Mutating a minibinder against a Streptomyces lipocalin-like protein

The target is a lipocalin-like domain-containing protein from Streptomyces.

Target sequence: MPLPRSRSDRDAPSPLPAAAGVWRALVRRPRETSTATFVLGPRGTAVLLSGTAGHGSWSTTDTGVFSYRITEPLIGADGRCTGWVDVDQTGVLRGAVFTSRGVSRVHDARGVLRSRVPVAVLARRWE

Starting binder: MDFFIELLVELLEDFEEEYEKAKKRGGSKAEQEYYARMYKTLKKILKAQIENRRRGRRRRYRRF

Predicted complex (target, then binder):
């Protein structure tokens, strides 16, 4: 007795997870290097954990190439927002590692652009 | 619960859903293990974030 639906449709491989995952990262700026964690969701949500938190999106733009954009609020010692950073990165994925480069745009609390910072990221998939 | 915690919970559920989909369609063991590992790792991170917020602790780094 044949099944009502095709077995091959149920068995179709899901898209490979590309850059989706949890990543430990070194973040290099002109005057400092720091650590961060990225969570890149299977549906394109991006979360940055780096002492503060940022959120945005990511997407595959070519085989092994992806981009992400994250807004990270800057929080002062008193807990008030003093501005934000727009993180804009293009990355290359190779196995359990990605690298990415871009420019972060730093805004003050009034929304005035104060600086553009070149940022490079080296990340390894969290074990 | 703040917005950030809710977002991490949503992501945790997304990885769980991908695991269940791969399991139901008979996806490779490697694919199933990948999603299970991501779920497990993210759960640890979520627990740490919840704990830090209850204690009021935060790491402060310069951002740019």
């Amino acid at each position: 007795m044949p099944l009502p639906r095709s077995r091959s449709d149920r068995d179709a491989p899901s898209p490979l997870p590309a850059a989706a995952g949890v990543w430990r990262a070194l973040v290099r700026r002109p005057r400092e290097t720091s650590t961060a964690t990225f969570v890149l969701g299977p549906r394109g949500t991006a979360v940055l954990l780096s002492g503060t938190a940022g959120h945005g999106s990511w997407s595959t733009t070519d085989t092994g190439v992806f981009s992400y954009r994250i807004t990270e609020p800057l929080i002062g010692a008193d807990g008030r927002c003093t501005g934000w950073v727009d993180v804009d990165q293009t990355g290359v994925l190779r196995g359990a590692v990605f690298t990415s480069r871009g420019v972060s745009r730093v805004h003050d609390a009034r929304g005035v652009l104060r600086s553009r910072v070149p940022v490079a990221v080296l990340a390894r998939r969290w074990e | 619960m703040d917005f950030f915690i809710e977002l991490l919970v949503e992501l945790l559920e997304d990885f769980e859903e991908e695991y269940e989909k791969a399991k139901k369609r008979g996806g490779s063991k490697a694919e199933q293990e990948y999603y299970a590992r991501m779920y497990k790792t993210l759960k640890k991170i979520l627990k740490a974030q919840i704990e830090n917020r209850r204690r009021g602790r935060r790491r402060r780094y310069r951002r740019f």

All structures and binding effects here were predicted by computer, so none should be taken as an experimental result.

The first trial put L7G+L11Q+E17D+L42A into the starting binder, the initial template. Leu7 and Leu11, on its first helix, covered the target's Val47, His55, Val39 and Thr45. Binder Glu17 paired with target Arg43, and Leu42, on the second helix, touched target Val39. The set appeared highly detrimental to predicted binding. Asp17 kept the salt bridge and Gln11 made hydrogen bonds, but Gly7 and Ala42 hardly reached the target. Stripping leucines from a hydrophobic patch probably cost more than polar bonds repaid.

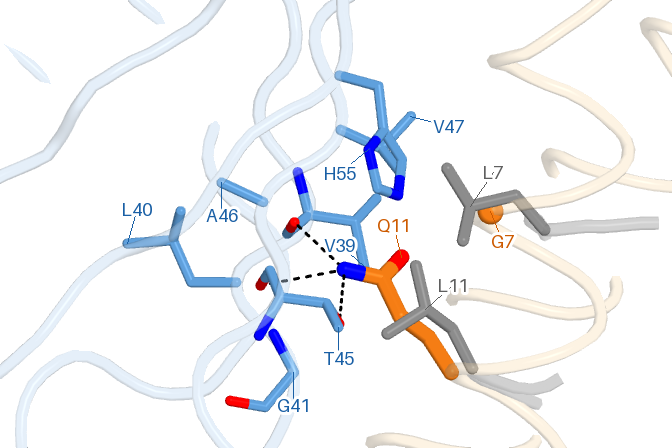
L11Q and L7G near target Val39, Thr45, Val47 and His55, with old side chains gray, new ones orange and target residues blue. Only one of the repeated predictions is pictured each time, with dashes for its possible hydrogen bonds; the discussion ignores those that don't recur across predictions.

Trial 2 was T41I+R62S. Thr41, on the second helix, lay against the target's Val22 and Trp126, while Arg62, in the binder's tail, formed a salt bridge with target Glu32. The variant was predicted to be the stronger binder and became the template. Ile41 kept both contacts and added target Glu127, whereas Ser62 only grazed the surface. Isoleucine plausibly suits these nonpolar neighbors better than threonine, though neither mutation was tried alone.

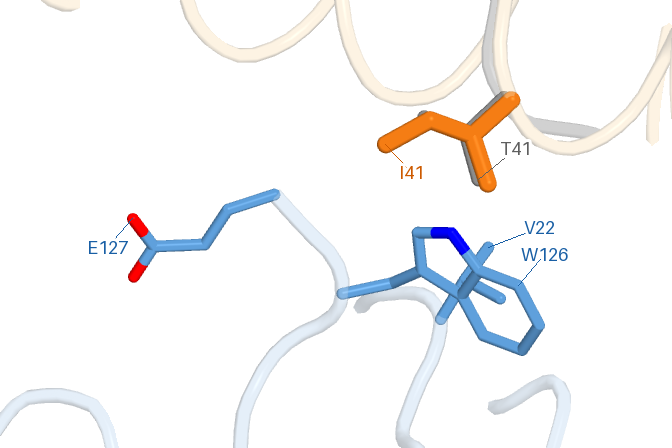
T41I beside target Val22, Trp126 and Glu127.

Trial 3 was L8I+Q49E. Leu8, on the first helix, brushed the target's Val39 and Val47, and Gln49, on the second, brushed target Leu49. This one was dropped for weaker predicted binding. Ile8 settled against target Leu49, and Glu49 had no lasting partner. The contacts do not explain the loss.

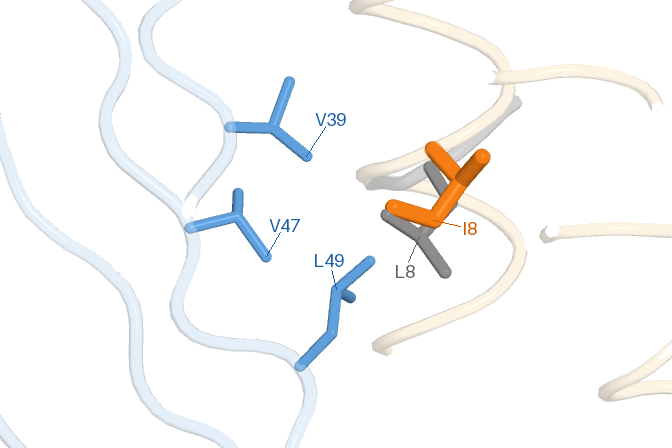
L8I with target Val39, Val47 and Leu49.

Trial 4, F3G+F15S, changed two rings on the first helix. Phe3 rested on the target's His55, and Phe15 on its Gly21, Gly41 and Pro42. As a variant of the template, it was a far weaker binder in the predictions, with no reliable placement on the target. Glycines leave backbone exposed for a flat ring to lie on, and serine presumably could not cover that area.

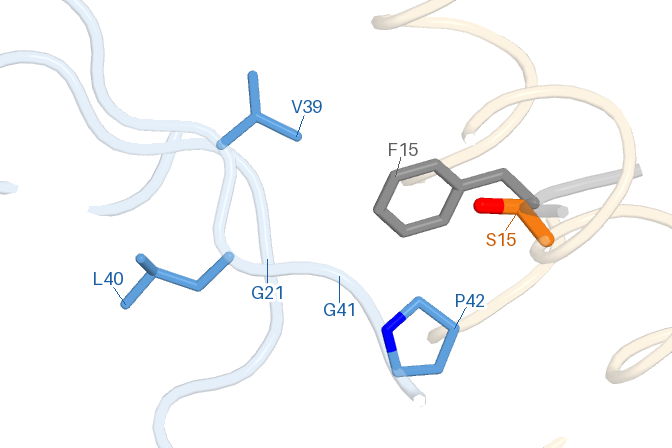
F15S near target Gly21, Gly41 and Pro42.

Trial 5 was E17K+E18R. The binder's Glu17 paired with target Arg43, and Glu18 leaned on target Pro42. The pair appeared very harmful to predicted binding. No dependable complex emerged, and repulsion between the new positive charges and target Arg43 is the likely cause.

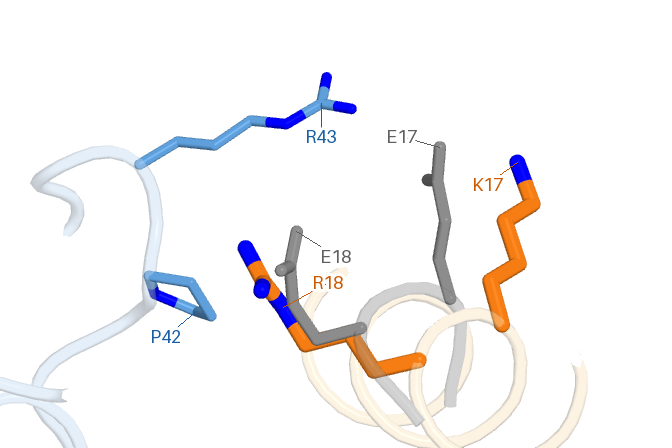
E17K and E18R near target Pro42 and Arg43.

Trial 6 was F3L+L7H+Y34I+F64E. Phe3 and Leu7 shared the target's His55, with Leu7 also on Val47. Tyr34, on the second helix, touched target Pro17 and hydrogen-bonded to Arg125 and the Ala20 backbone. The backbone of the tail's Phe64 bonded to target Arg29. Modelled binding was much weaker, and the binder shifted. Leu3 and Glu64 lost contact, His7 kept only target His55, and Ile34 reached only target Leu16. With so many anchors disturbed, no single one can be blamed.

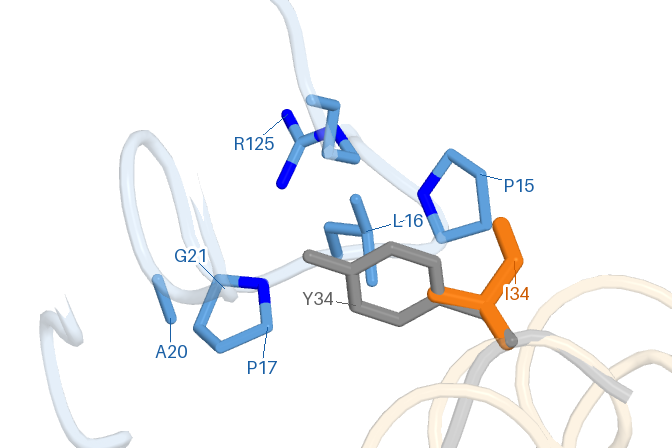
Y34I among target Leu16, Pro17, Ala20 and Arg125.

Trial 7 was L42W+S62T. The binder's Leu42 touched target Val39, and Ser62 skimmed target Ser50 and Thr52. The variant was discarded, as it was predicted to bind far worse. Trp42 added target Leu49 and Thr62 stayed peripheral, but binder Phe15 slid off target Gly41 toward Val22 and Val39. The bulky indole may have crowded the core.

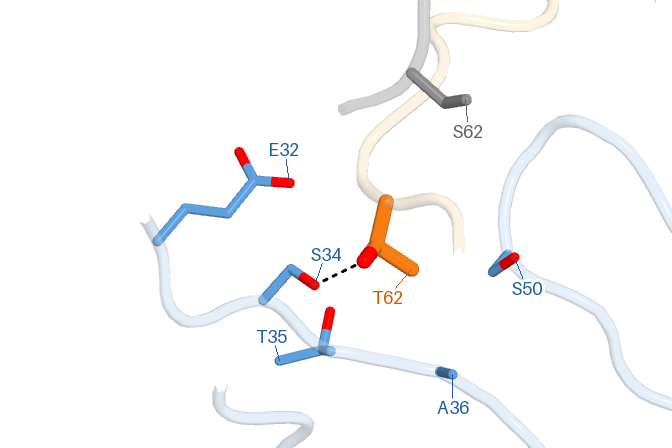
S62T near target Glu32, Ser34 and Ser50, with the old binder overlaid on the new pose.

Trial 8 was D14I+Y35F+M38I+F64Q. Asp14, on the first helix, touched the target's Pro42 and paired with Arg43. On the second helix, Tyr35 met target Pro17 and Met38 covered target Gly21 and Val22. Phe64 had its backbone bond to target Arg29. The variant was a much weaker binder by prediction and could not be placed with confidence. Losing the acid or the methionine's reach might have mattered, but the effects cannot be separated.

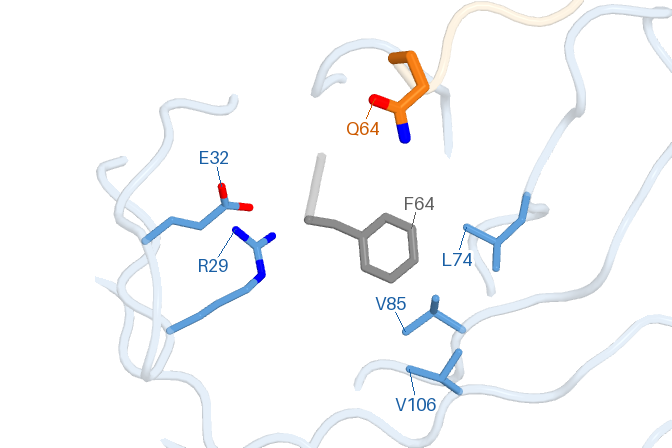
F64Q near target Arg29, Glu32 and Leu74, with the variant overlaid on the earlier design's pose.

Trial 9, R63K+F64Y, changed the tail, where Arg63 grazed the target's Arg29, Glu32 and Ser34 and Phe64 bonded to Arg29. It appeared inconsequential for predicted binding, and the template stayed. Neither new residue held a steady contact, which suggests those tail interactions contributed little.

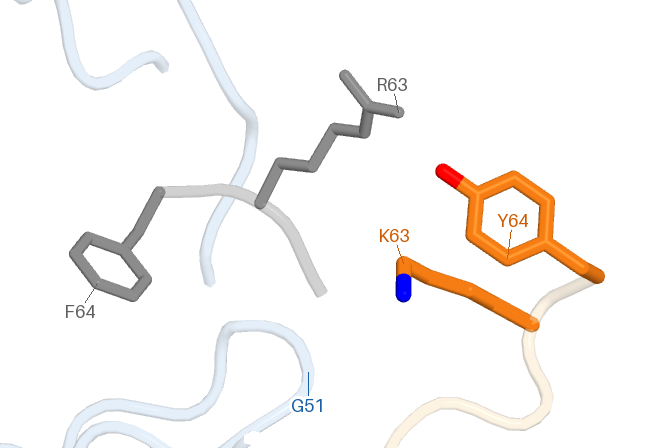
R63K and F64Y with target Gly51, the old binder overlaid on the new pose.

Trial 10 was I45S+F64L. Ile45, on the second helix, sat against the target's Trp126, and Phe64 bonded to target Arg29. Computed binding was far weaker than the template's. Ser45 left the tryptophan, and binder Phe15 lost target Gly21, although Leu64 found target Leu48, Val87 and the Glu72 backbone. New tail contacts apparently could not make up for lost hydrophobic cover along the helices.

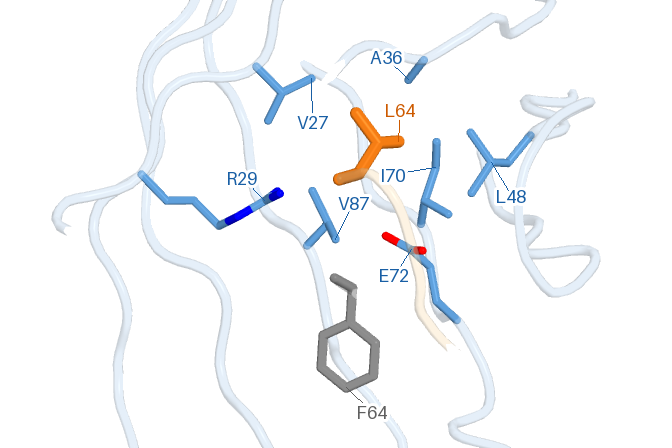
F64L near target Leu48, Glu72 and Val87, with the old binder overlaid on the new pose.

Trial 11 was D14M+E17Y+E31V+I41V. Binder Asp14 and Glu17 both paired with target Arg43. Glu31, early in the second helix, grazed target Pro15, and Ile41 touched target Val22, Trp126 and Glu127. This was another drop, with a large predicted loss. Both salt bridges vanished, Val31 stayed marginal, and Val41 no longer reached target Glu127. Removing both acids from the arginine is a plausible explanation.

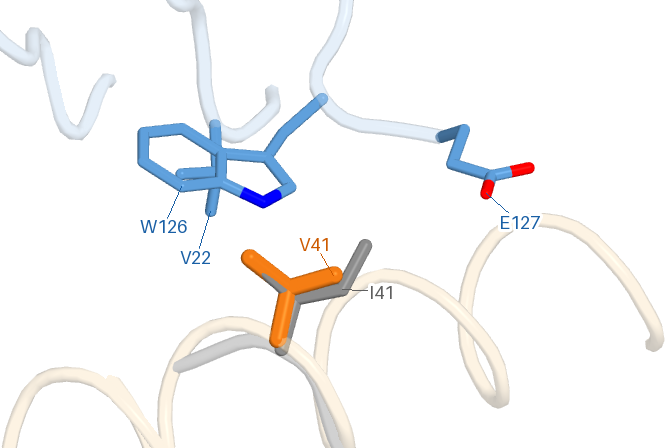
I41V beside target Val22, Trp126 and Glu127.

Trial 12 was F4H+L8M+F15D+F64H. Binder Phe4 lay along the target's Ala53, Gly54 and His55, Leu8 brushed its Val39 and Val47, Phe15 covered its Gly21, Gly41 and Pro42, and Phe64 bonded to its Arg29. The variant was expected to bind far more weakly, and its position on the target was uncertain. Burying a charge in place of Phe15 is the main suspect, consistent with trial 4, which also removed that ring.

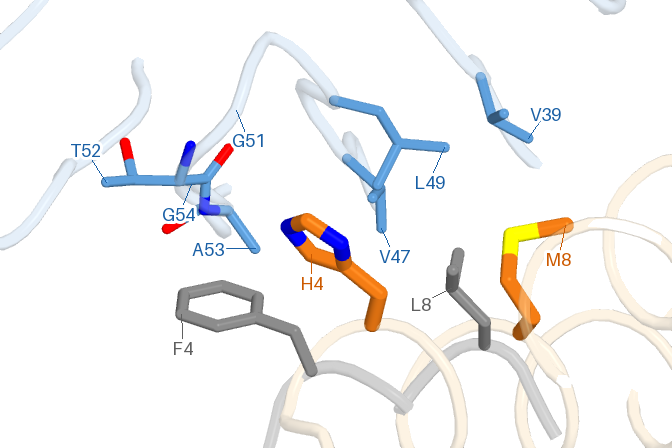
F4H and L8M near target Val39, Val47, Ala53 and Gly54.

Trial 13 was F4V+D14Q+I41Y+R63Y. Binder Phe4 covered target Ala53 through His55, Asp14 paired with target Arg43, Ile41 met target Val22, Trp126 and Glu127, and Arg63 skimmed the surface around target Arg29. Together the mutations appeared neutral for predicted binding and were not kept. Val4 retained target Ala53, and Gln14 touched target Pro42 and Arg43 without a salt bridge. Tyr41 gave up target Val22 but hydrogen-bonded to the Glu127 backbone, and Tyr63 stayed loose. These positions seem tolerant, though gains could have masked losses.

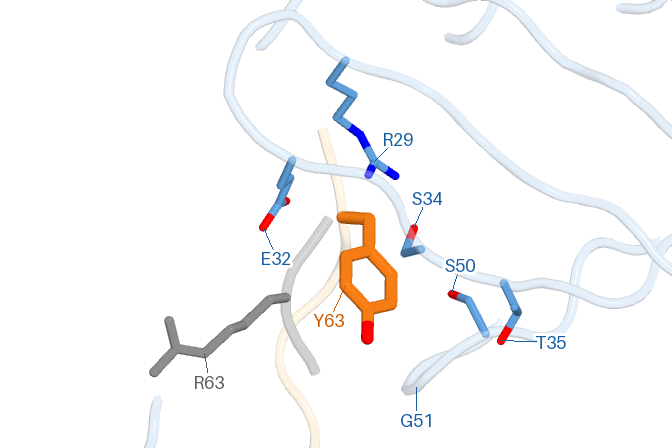
R63Y near target Arg29, Glu32 and Ser34, with the old binder overlaid on the new pose.

Trial 14 was F3V+E18M+E31R+M38R. Binder Phe3 touched the target's His55, Glu18 its Pro42, Glu31 lightly its Pro15, and Met38 its Gly21 and Val22. The variant was the weaker binder in the model, and it sat differently. Val3 and Arg31 had no stable partners, while Met18 gained target Pro15 through Pro17. Arg38 paired with target Glu127 but came close to Arg125, and binder Tyr34 lost its hydrogen bonds. A positive charge probably fits poorly there.

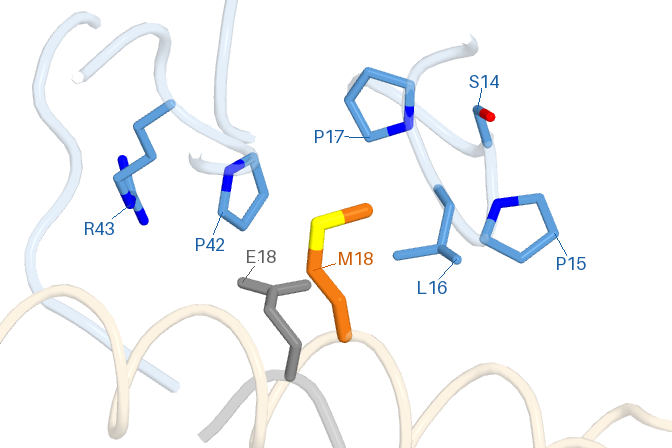
E18M among target Pro15, Leu16, Pro17 and Pro42.

Trial 15 was L11E+E17K+Y35E+R63K. Binder Leu11 covered the target's Val39, Thr45 and Val47, Glu17 paired with its Arg43, Tyr35 met its Pro17, and Arg63 made only glancing contacts. The set was rejected for much poorer predicted binding, with no trustworthy arrangement found. Glutamate on a hydrophobic patch and lysine facing an arginine both looked costly, echoing trials 1 and 5.

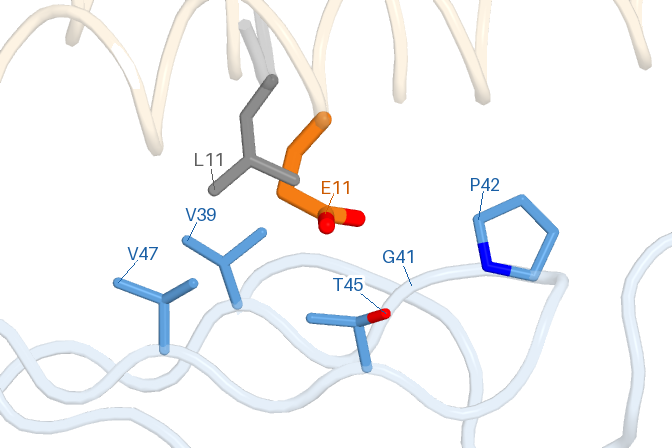
L11E near target Val39, Thr45 and Val47.

Trial 16 was L7I+Y34V. Binder Leu7 touched the target's Val47 and His55, and Tyr34 engaged its Pro17, Ala20 and Arg125. The variant was predicted to bind more weakly than the template. Ile7 lost target Val47, and Val34 reached only target Leu16, like Ile34 earlier. These beta-branched side chains probably lacked the necessary reach.

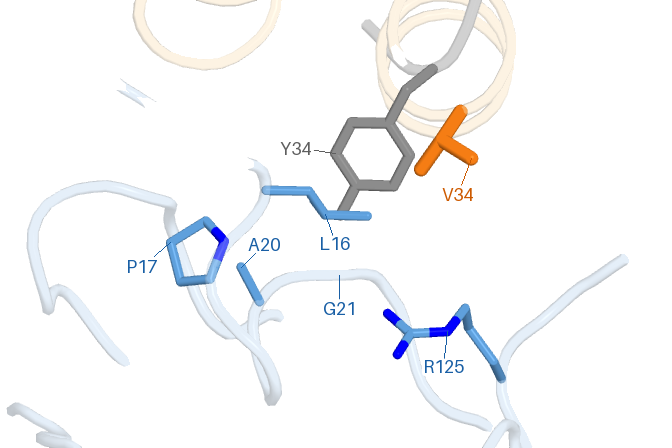
Y34V among target Leu16, Pro17, Ala20 and Arg125.

Trial 17 was M38F+F64L. Binder Met38 covered target Gly21 and Val22, and Phe64 bonded to target Arg29. The pair appeared strongly detrimental to modelled binding. Phe38 kept both contacts and added target Arg125, but Leu64 had no steady partner and binder Phe3 lost target His55. The contacts hardly explain so large a loss, though a rigid ring may fit worse than methionine.

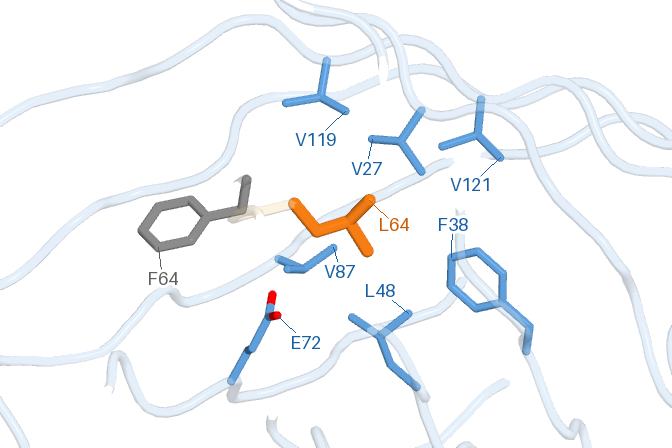
F64L with target Val27, Phe38, Leu48 and Val87, the old binder overlaid on the new pose.

Trial 18 was R25E+E31I+Y34F+R63V. Arg25, on the first helix, had no lasting target contact. Binder Glu31 grazed target Pro15, Tyr34 engaged target Pro17, Ala20 and Arg125, and Arg63 skimmed target Arg29, Glu32 and Ser34. This variant was the stronger predicted binder and became the template. Ile31 met target Pro17, and Phe34 touched target Leu16, Pro17 and Arg125 without the hydrogen bonds. Val63 touched target Ser50 and bonded through its backbone to Arg29, while Glu25 stayed free. Better nonpolar cover of the target's proline-rich loop may explain the gain, and the ring at binder position 34 seemingly mattered more than its hydroxyl.

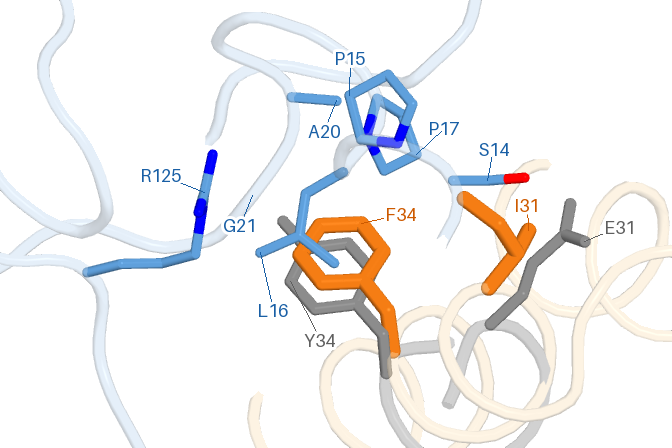
Y34F and E31I near target Leu16, Pro17 and Arg125.

The best design overall carried R25E+E31I+Y34F+T41I+R62S+R63V. It was predicted to bind better than the starting design, with a confidently modelled interface.

Final binder: MDFFIELLVELLEDFEEEYEKAKKEGGSKAIQEFYARMYKILKKILKAQIENRRRGRRRRYSVF

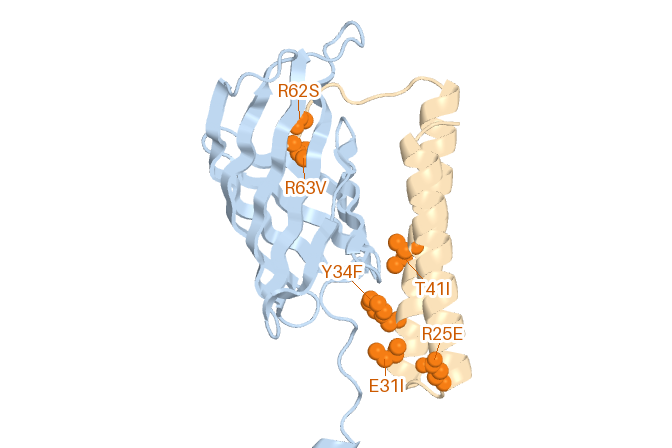
The final complex, with the target pale blue, the binder pale orange and side chains that differ from the start as orange spheres.

The predictions favor a hydrophobic core with acids at its edge, though every mutation was tested in company. On the binder's first helix, that means Phe3 against target His55, Leu7 and Leu11 over the target's Val39, Val47 and His55, and Phe15 over its Gly21, Gly41 and Pro42. Acids at binder positions 14, 17 and 18 suit target Arg43, although glutamine was tolerated at 14.

On the second helix, they favor nonpolar Ile31 and an aromatic ring at 34 by target Pro17, flexible Met38 by target Gly21 and Val22, mid-sized Leu42 on target Val39, and Ile41 and Ile45 against target Trp126. The tail's contacts varied between models and look less dependable, although Phe64 ended up among the target's Val27, Phe38, Leu48 and Val87. The things to avoid are small or polar residues in the core, short branched ones at 34, extra bulk at 38 or 42, and positive charges near the target's Arg43 or Arg125.